Nanobody design against archaeal UPF0201 protein AOA66_0371

The target is the archaeal UPF0201 protein AOA66_0371, possibly a single domain of it: MDEVDVHVEVEVNPTEDPEKVRKAVENIFGSVEFEVKTHGRGSLLIAKSKGIDGLTKLYNLLRRERIRDAARGVLFDGLEEKSTVFYLNKQVAYAGRISFSKPVAESPLGPIKVQIRCDNPRELIEWLAPKTT

The starting nanobody, numbered sequentially along the chain: QVQLQESGGGLVQAGGSLRLSCAASGRIDDIELFGWFRQAPGKEREFVAAIIWKISITNYADSVKGRFTISRDNAKNTVYLQMNSLKPEDTAVYYCAATTDLNARSDWQYWGQGTQVTVSS

In silico complex, binder last:
């Protein structure tokens, strides 16, 4: 029983509208339940999703944006035994698009951190972002 | 084209178990999802469970979580639905379905004939 867990973390800085940050996450991962924690002077949104629903929009966006080759590299770079970790640009996600980010410092507002856990993350990556050549 | 053949339906007492099978044939290489739907008399067909064929990732309706398990056997091109702790409200015709479209909700492309599951109180 290989159920996928999608775990998303994103900072909401004091100058940001929390609803726009929620929308950015929902644009990529669909309707998800959010948990909010106090974090520094702002907050941290945590979203979790299980199963196929947490992957469907991501799967489609990678194809629509024709970025599977770039995504493949990022997803393999984040590969661990039971997960892959990657980061998304928050502002681009609010626009309903995908731009991969580094974990630290490139966006002043911080990235969306995504961890996808499953039994065979290499197979998951091949399914999400197969070579297009 | 893809053909789907269900089996394993029948009559069972509440609290009992059944295992449904769906044998798939034809051009299944392009299929993204296999799944199970059900339709009780006078009601709309509802989603039960789905599996991504290639990587065994699953999804379930809330009403069956923890009781039903979808699985697959790639060597036999077969999808299963293990139904445990059955309730009278699980009584329905169960349909195996498949689609090439991950976005599909209830308009999947291929359907089996259905198998009756009846749960007596």
């Amino acid at each position: 029983m290989d159920e996928v867990d999608v775990h998303v973390e994103v900072e909401v800085n004091p100058t940001e509208d929390p609803e726009k940050v929620r929308k950015a996450v929902e644009n990529i991962f669909g309707s998800v339940e959010f948990e909010v924690k106090t974090h520094g002077r702002g907050s941290l949104l945590i979203a979790k999703s299980k199963g196929i629903d947490g992957l469907t929009k991501l799967y489609n966006l990678l194809r629509r944006e024709r970025i599977r080759d770039a995504a493949r590299g990022v997803l393999f770079d984040g590969l661990e035994e039971k997960s892959t970790v990657f980061y998304l640009n928050k502002q681009v996600a609010y626009a309903g698009r995908i731009s991969f980010s580094k974990p630290v410092a490139e966006s002043p507002l911080g990235p969306i951190k995504v961890q996808i856990r499953c039994d065979n993350p290499r197979e998951l990556i091949e399914w999400l972002a197969p070579k297009t050549t | 084209q893809v053909q789907l053949q269900e089996s394993g339906g029948g009559l069972v007492q509440a609290g009992g178990s059944l295992r449904l099978s769906c044998a798939a044939s034809g051009r299944i290489d392009d299929i993204e999802l296999f799944g199970w739907f059900r339709q009780a008399p006078g009601k709309e067909r509802e989603f039960v469970a789905a599996i991504i064929w290639k990587i065994s990732i699953t999804n379930y309706a809330d009403s069956v979580k923890g009781r039903f398990t979808i699985s697959r056997d790639n060597a036999k091109n077969t999808v299963y639905l293990q139904m445990n702790s059955l309730k009278p409200e699980d009584t329905a015709v169960y349909y195996c379905a498949a689609t090439t479209d991950l976005n599909a909700r209830s308009d999947w492309q291929y359907w089996g004939q259905g198998t009756q599951v009846t749960v007596s109180s």

All structures and outcomes here come from a prediction model, not measurement, so real binding may differ.

Step 1 swapped D to E at position 101, in CDR3, for a predicted gain, making this the incumbent. Neither side chain held a steady target contact, so the benefit was probably indirect. Nearby, binder R105 formed a salt bridge with target D53 and binder L102 made a backbone hydrogen bond to target T56, while binder N103 lost its hydrogen bond to target N60.

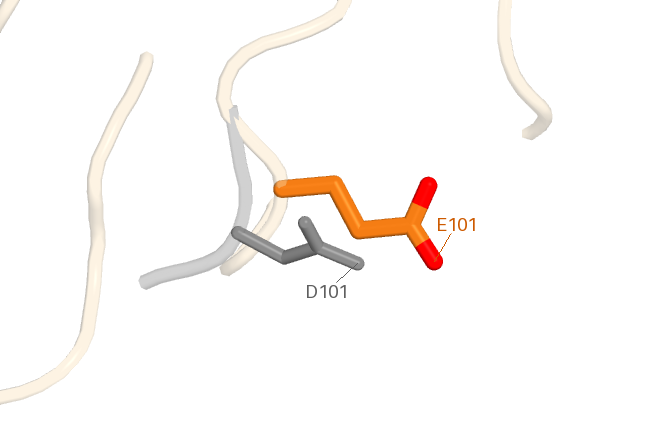
D to E at position 101, with the old side chain gray, the new one orange and no target residue (blue in close-ups) near enough to draw. Dashes in these pictures mark polar contacts in a single prediction; the text counts only contacts that most of the models share.

Step 2, L to V at position 33 in CDR1, gave a predicted loss. Leucine had rested against target I52, which the shorter valine only grazed, probably leaving that hydrophobic side chain less well covered. The new salt bridge also disappeared.

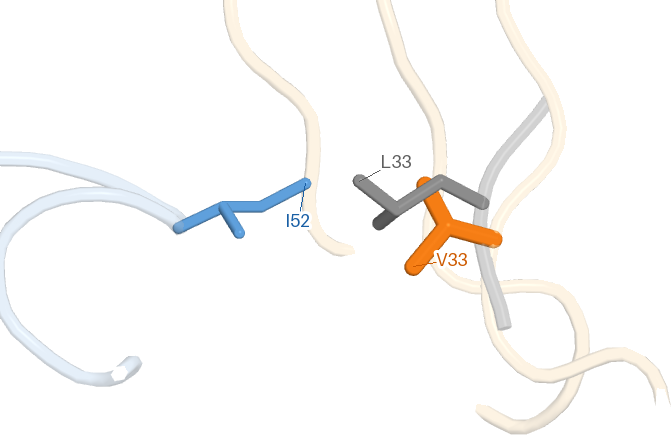
L to V at position 33, beside target I52.

Step 3 tried I to V at position 57, in CDR2, and the prediction stayed about level, so isoleucine remained. Valine kept the contact with target V4 and added G51, although CDR3 lost contacts with target T56. Isoleucine's extra carbon seemed dispensable.

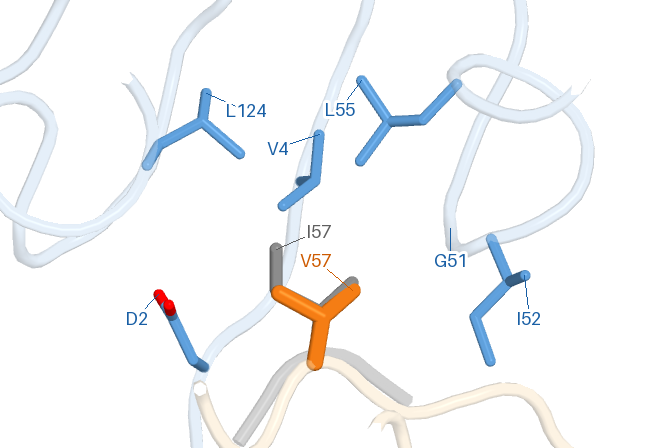
I to V at position 57, with target residues including V4, G51 and I52.

In step 4, S to G at position 56 in CDR2 brought a predicted gain and was carried forward. Serine had only brushed target D2, and glycine lay just as lightly against M1 and D2. Its neighbors did more: binder I55 reached target M1, and I57 reached G51 as binder N59 left it. Glycine's backbone freedom may have let the loop settle against the target's N-terminus.

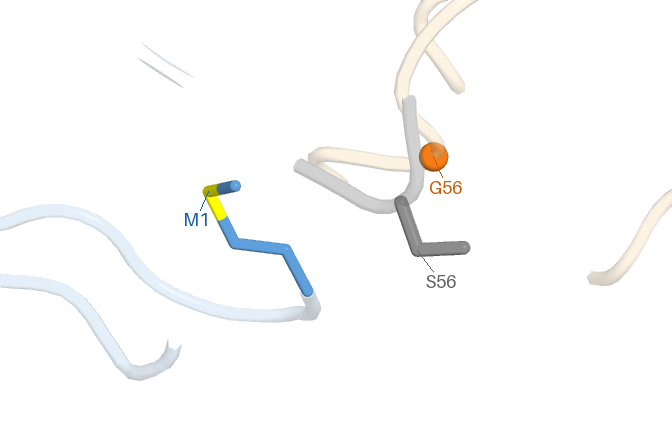
S to G at position 56, near target M1.

Step 5 changed G to R at position 56, and a predicted loss followed. Arginine made only glancing contact with target D2, with no salt bridge despite their opposite charges. Binder I55 let go of target M1, and binder E32 no longer leaned on target Y59. Like step 4, this suggested that flexibility or small size suited the position.

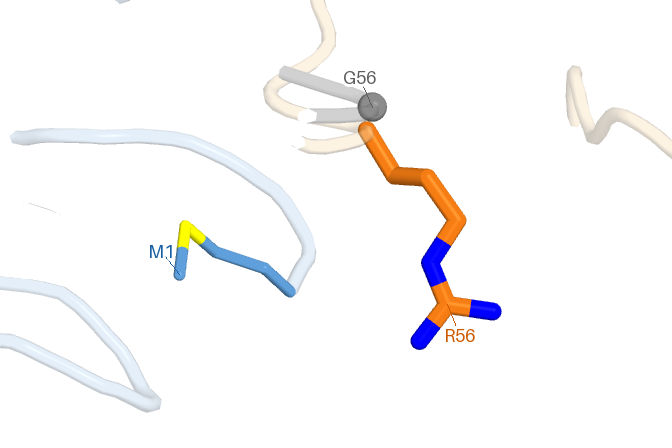
G to R at position 56, near target M1.

Step 6, E to F at position 32 in CDR1, produced a large predicted loss. Glutamate had both lain against target Y59 and hydrogen-bonded to it. The variant could not be placed reliably, so its contacts are unknown, but phenylalanine's bulky ring has no polar group to replace that bond.

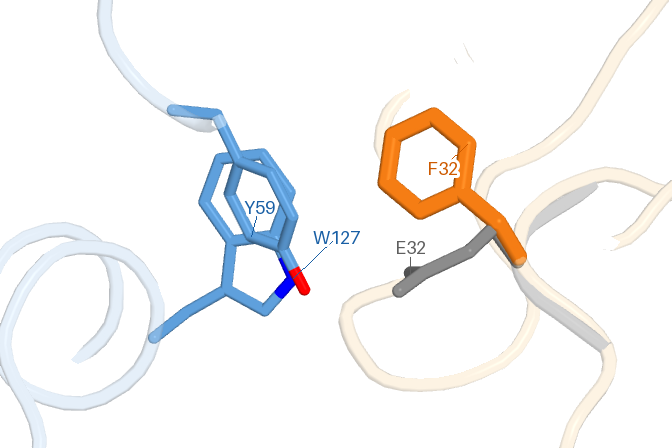
E to F at position 32, overlaid on the earlier pose with target Y59 and W127.

Step 7 swapped N to W at position 59, in CDR2, at a large predicted loss. Asparagine had nestled against target I52 and hydrogen-bonded to its backbone. No trustworthy binding geometry emerged with tryptophan, which was plausibly too big for such a close polar contact.

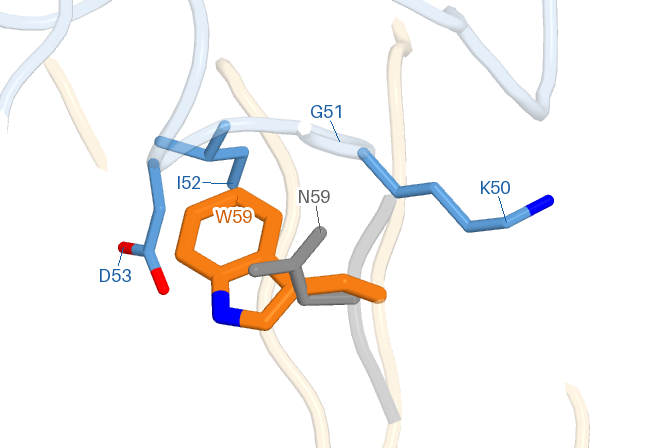
N to W at position 59, overlaid on the earlier pose with target K50, G51, I52 and D53.

For step 8, I to N at position 55 in CDR2, the result was a large predicted loss. Isoleucine had sat against target M1, E123 and W127, and the model found no convincing way to dock the variant. A polar amide was probably a poor substitute for hydrocarbon beside the tryptophan ring.

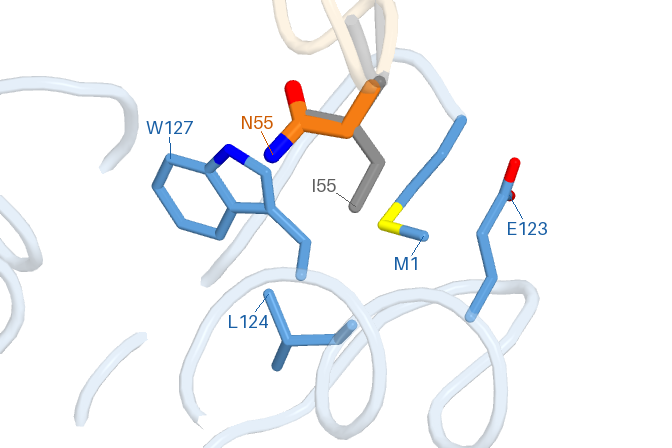
I to N at position 55, overlaid on the earlier pose with target M1, E123, L124 and W127.

Step 9 made L to P at position 102, in CDR3, and the predicted loss was large. Leucine had spanned target I52, Y59 and W127. Proline kept both aromatic partners and made a backbone hydrogen bond to T56, but missed I52, while CDR2 lost contacts with target M1 and G51. Its short, rigid ring may have filled the site poorly or constrained the loop.

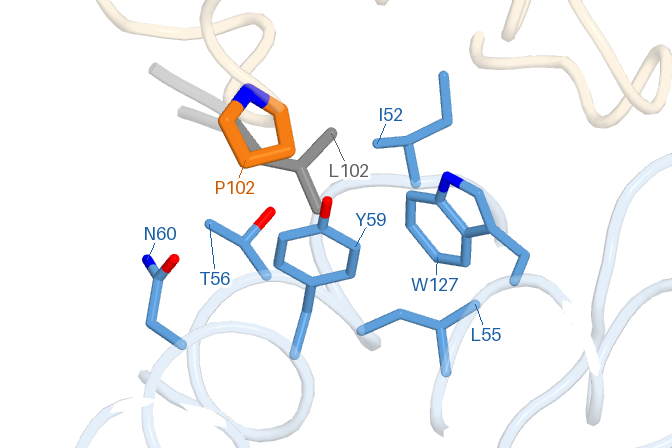
L to P at position 102, with target residues including I52, T56, Y59 and W127.

Step 10, L to A at position 33, ended in a predicted loss. Alanine had no steady contact where leucine had met target I52, and new backbone hydrogen bonds from binder residues 55 and 102 did not compensate. Together with valine, this suggested that the position needed leucine's reach.

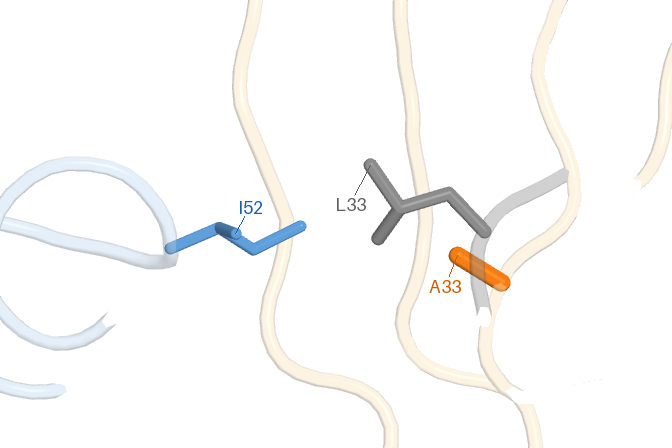
L to A at position 33, beside target I52.

With T to D at position 58 in CDR2, step 11 saw a large predicted loss. Threonine had paired backbone to backbone with target D2, whereas aspartate merely rested against M1. Its negative charge near D2 may have disrupted the pairing, and aspartate also favors an extended backbone less than threonine does.

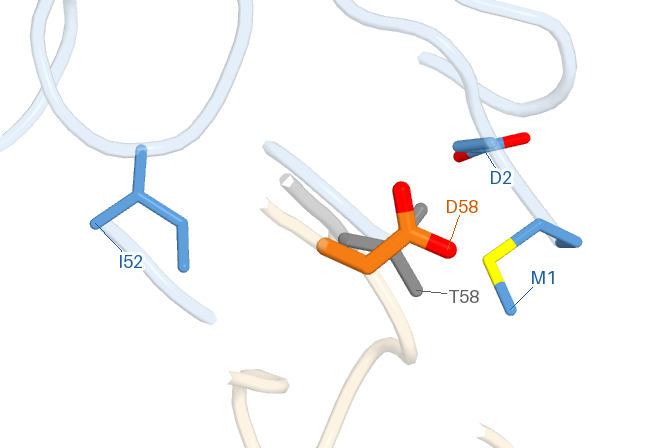
T to D at position 58, with target M1, D2 and I52.

Step 12 changed N to D at position 103, in CDR3, and the predicted gain made it the new incumbent. Asparagine had only skimmed target T56, while aspartate settled against it, although binder I55 lost target M1. The closer fit may have helped, but no new salt bridge or hydrogen bond explained why the charge was favored.

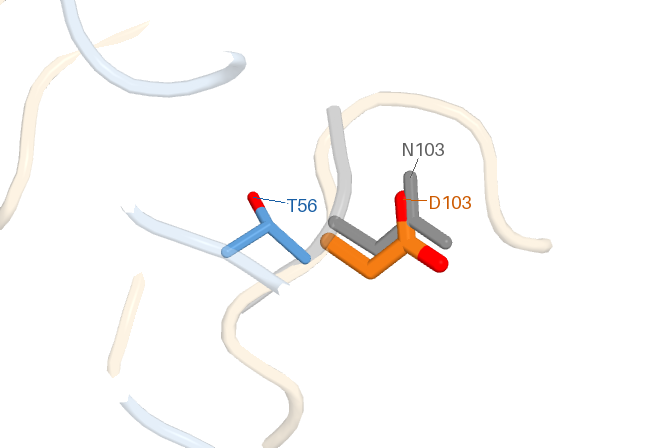
N to D at position 103, beside target T56.

In step 13, I to M at position 55 led to a large predicted loss. Methionine kept isoleucine's contacts with target E123 and W127 and added L124. Elsewhere, however, binder K54 left target W127, N59 lost a hydrogen bond to target D53, and D103 came off target T56. The longer, more flexible side chain may have shifted how the binder sat.

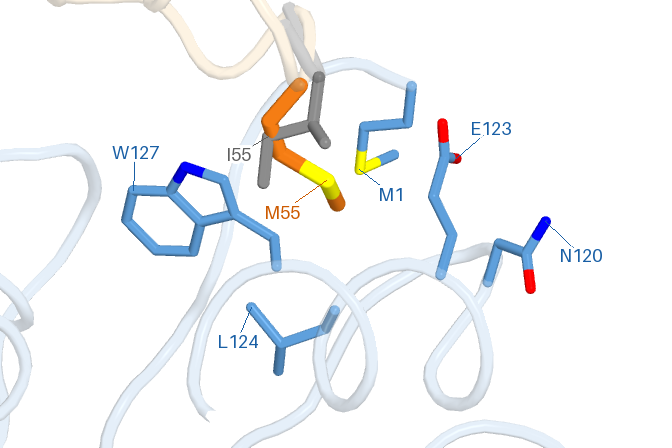
I to M at position 55, with target residues including E123, L124 and W127.

Step 14 repeated I to V at position 57 on the newer incumbent, with no appreciable predicted change, and isoleucine stayed. Both side chains touched target M1, V4 and G51. Valine added target I52 but lacked the backbone hydrogen bond to M1, perhaps an even trade.

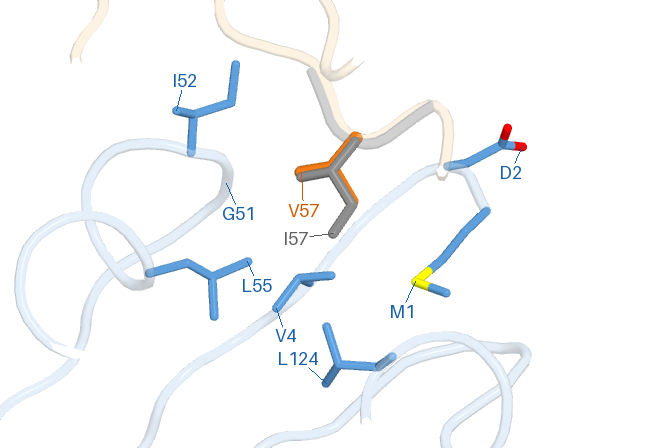
I to V at position 57, with target residues including M1, V4, G51 and I52.

Step 15, I to L at position 55, came out as a predicted loss. Leucine retained target E123 and W127 and added M1, so the contacts did not explain the result. Asparagine, methionine and leucine all lack isoleucine's branch next to the backbone, which hinted that shape mattered as well as hydrophobicity.

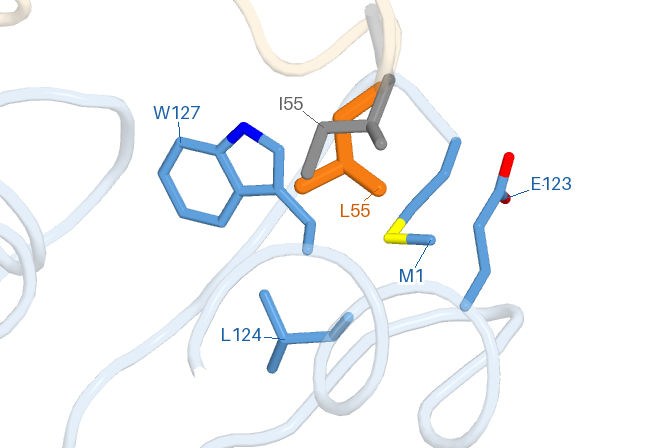
I to L at position 55, with target M1, E123, L124 and W127.

The best design was the incumbent from step 12, carrying D to E at position 101, S to G at position 56 and N to D at position 103. It showed a large predicted gain over the start, with moderate confidence in the modelled interface.

Its sequence: QVQLQESGGGLVQAGGSLRLSCAASGRIDDIELFGWFRQAPGKEREFVAAIIWKIGITNYADSVKGRFTISRDNAKNTVYLQMNSLKPEDTAVYYCAATTELDARSDWQYWGQGTQVTVSS

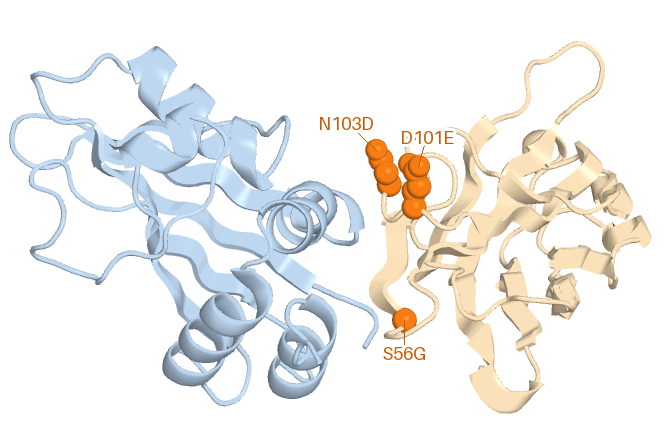
The final complex, with the target pale blue, the binder pale orange and side chains that differ from the start as orange spheres.

For this target, the predictions favored hydrophobic side chains over the helical surface formed by its I52, Y59 and W127. That meant leucine at binder position 33 against target I52, isoleucine at 55 against W127 and E123, and leucine at 102 against Y59 and W127. The binder's own I52 and K54 also touched this surface but were never varied.

Around that patch, the favored polar residues were binder E32 for target Y59, N59 for the target's I52 backbone and D53, and D103 against T56. Glutamate at 101 appeared to help indirectly, alongside the salt bridge from binder R105 to target D53. Along the target's N-terminus, the model preferred glycine at 56, accepted isoleucine or valine at 57, and favored threonine at 58, backbone-paired with D2.

The predictions argued against bulky aromatics at binder positions 32 and 59, shorter side chains at 33, arginine at 56, aspartate at 58, proline at 102, and every replacement tried at 55, even hydrophobic ones that touched more of the target.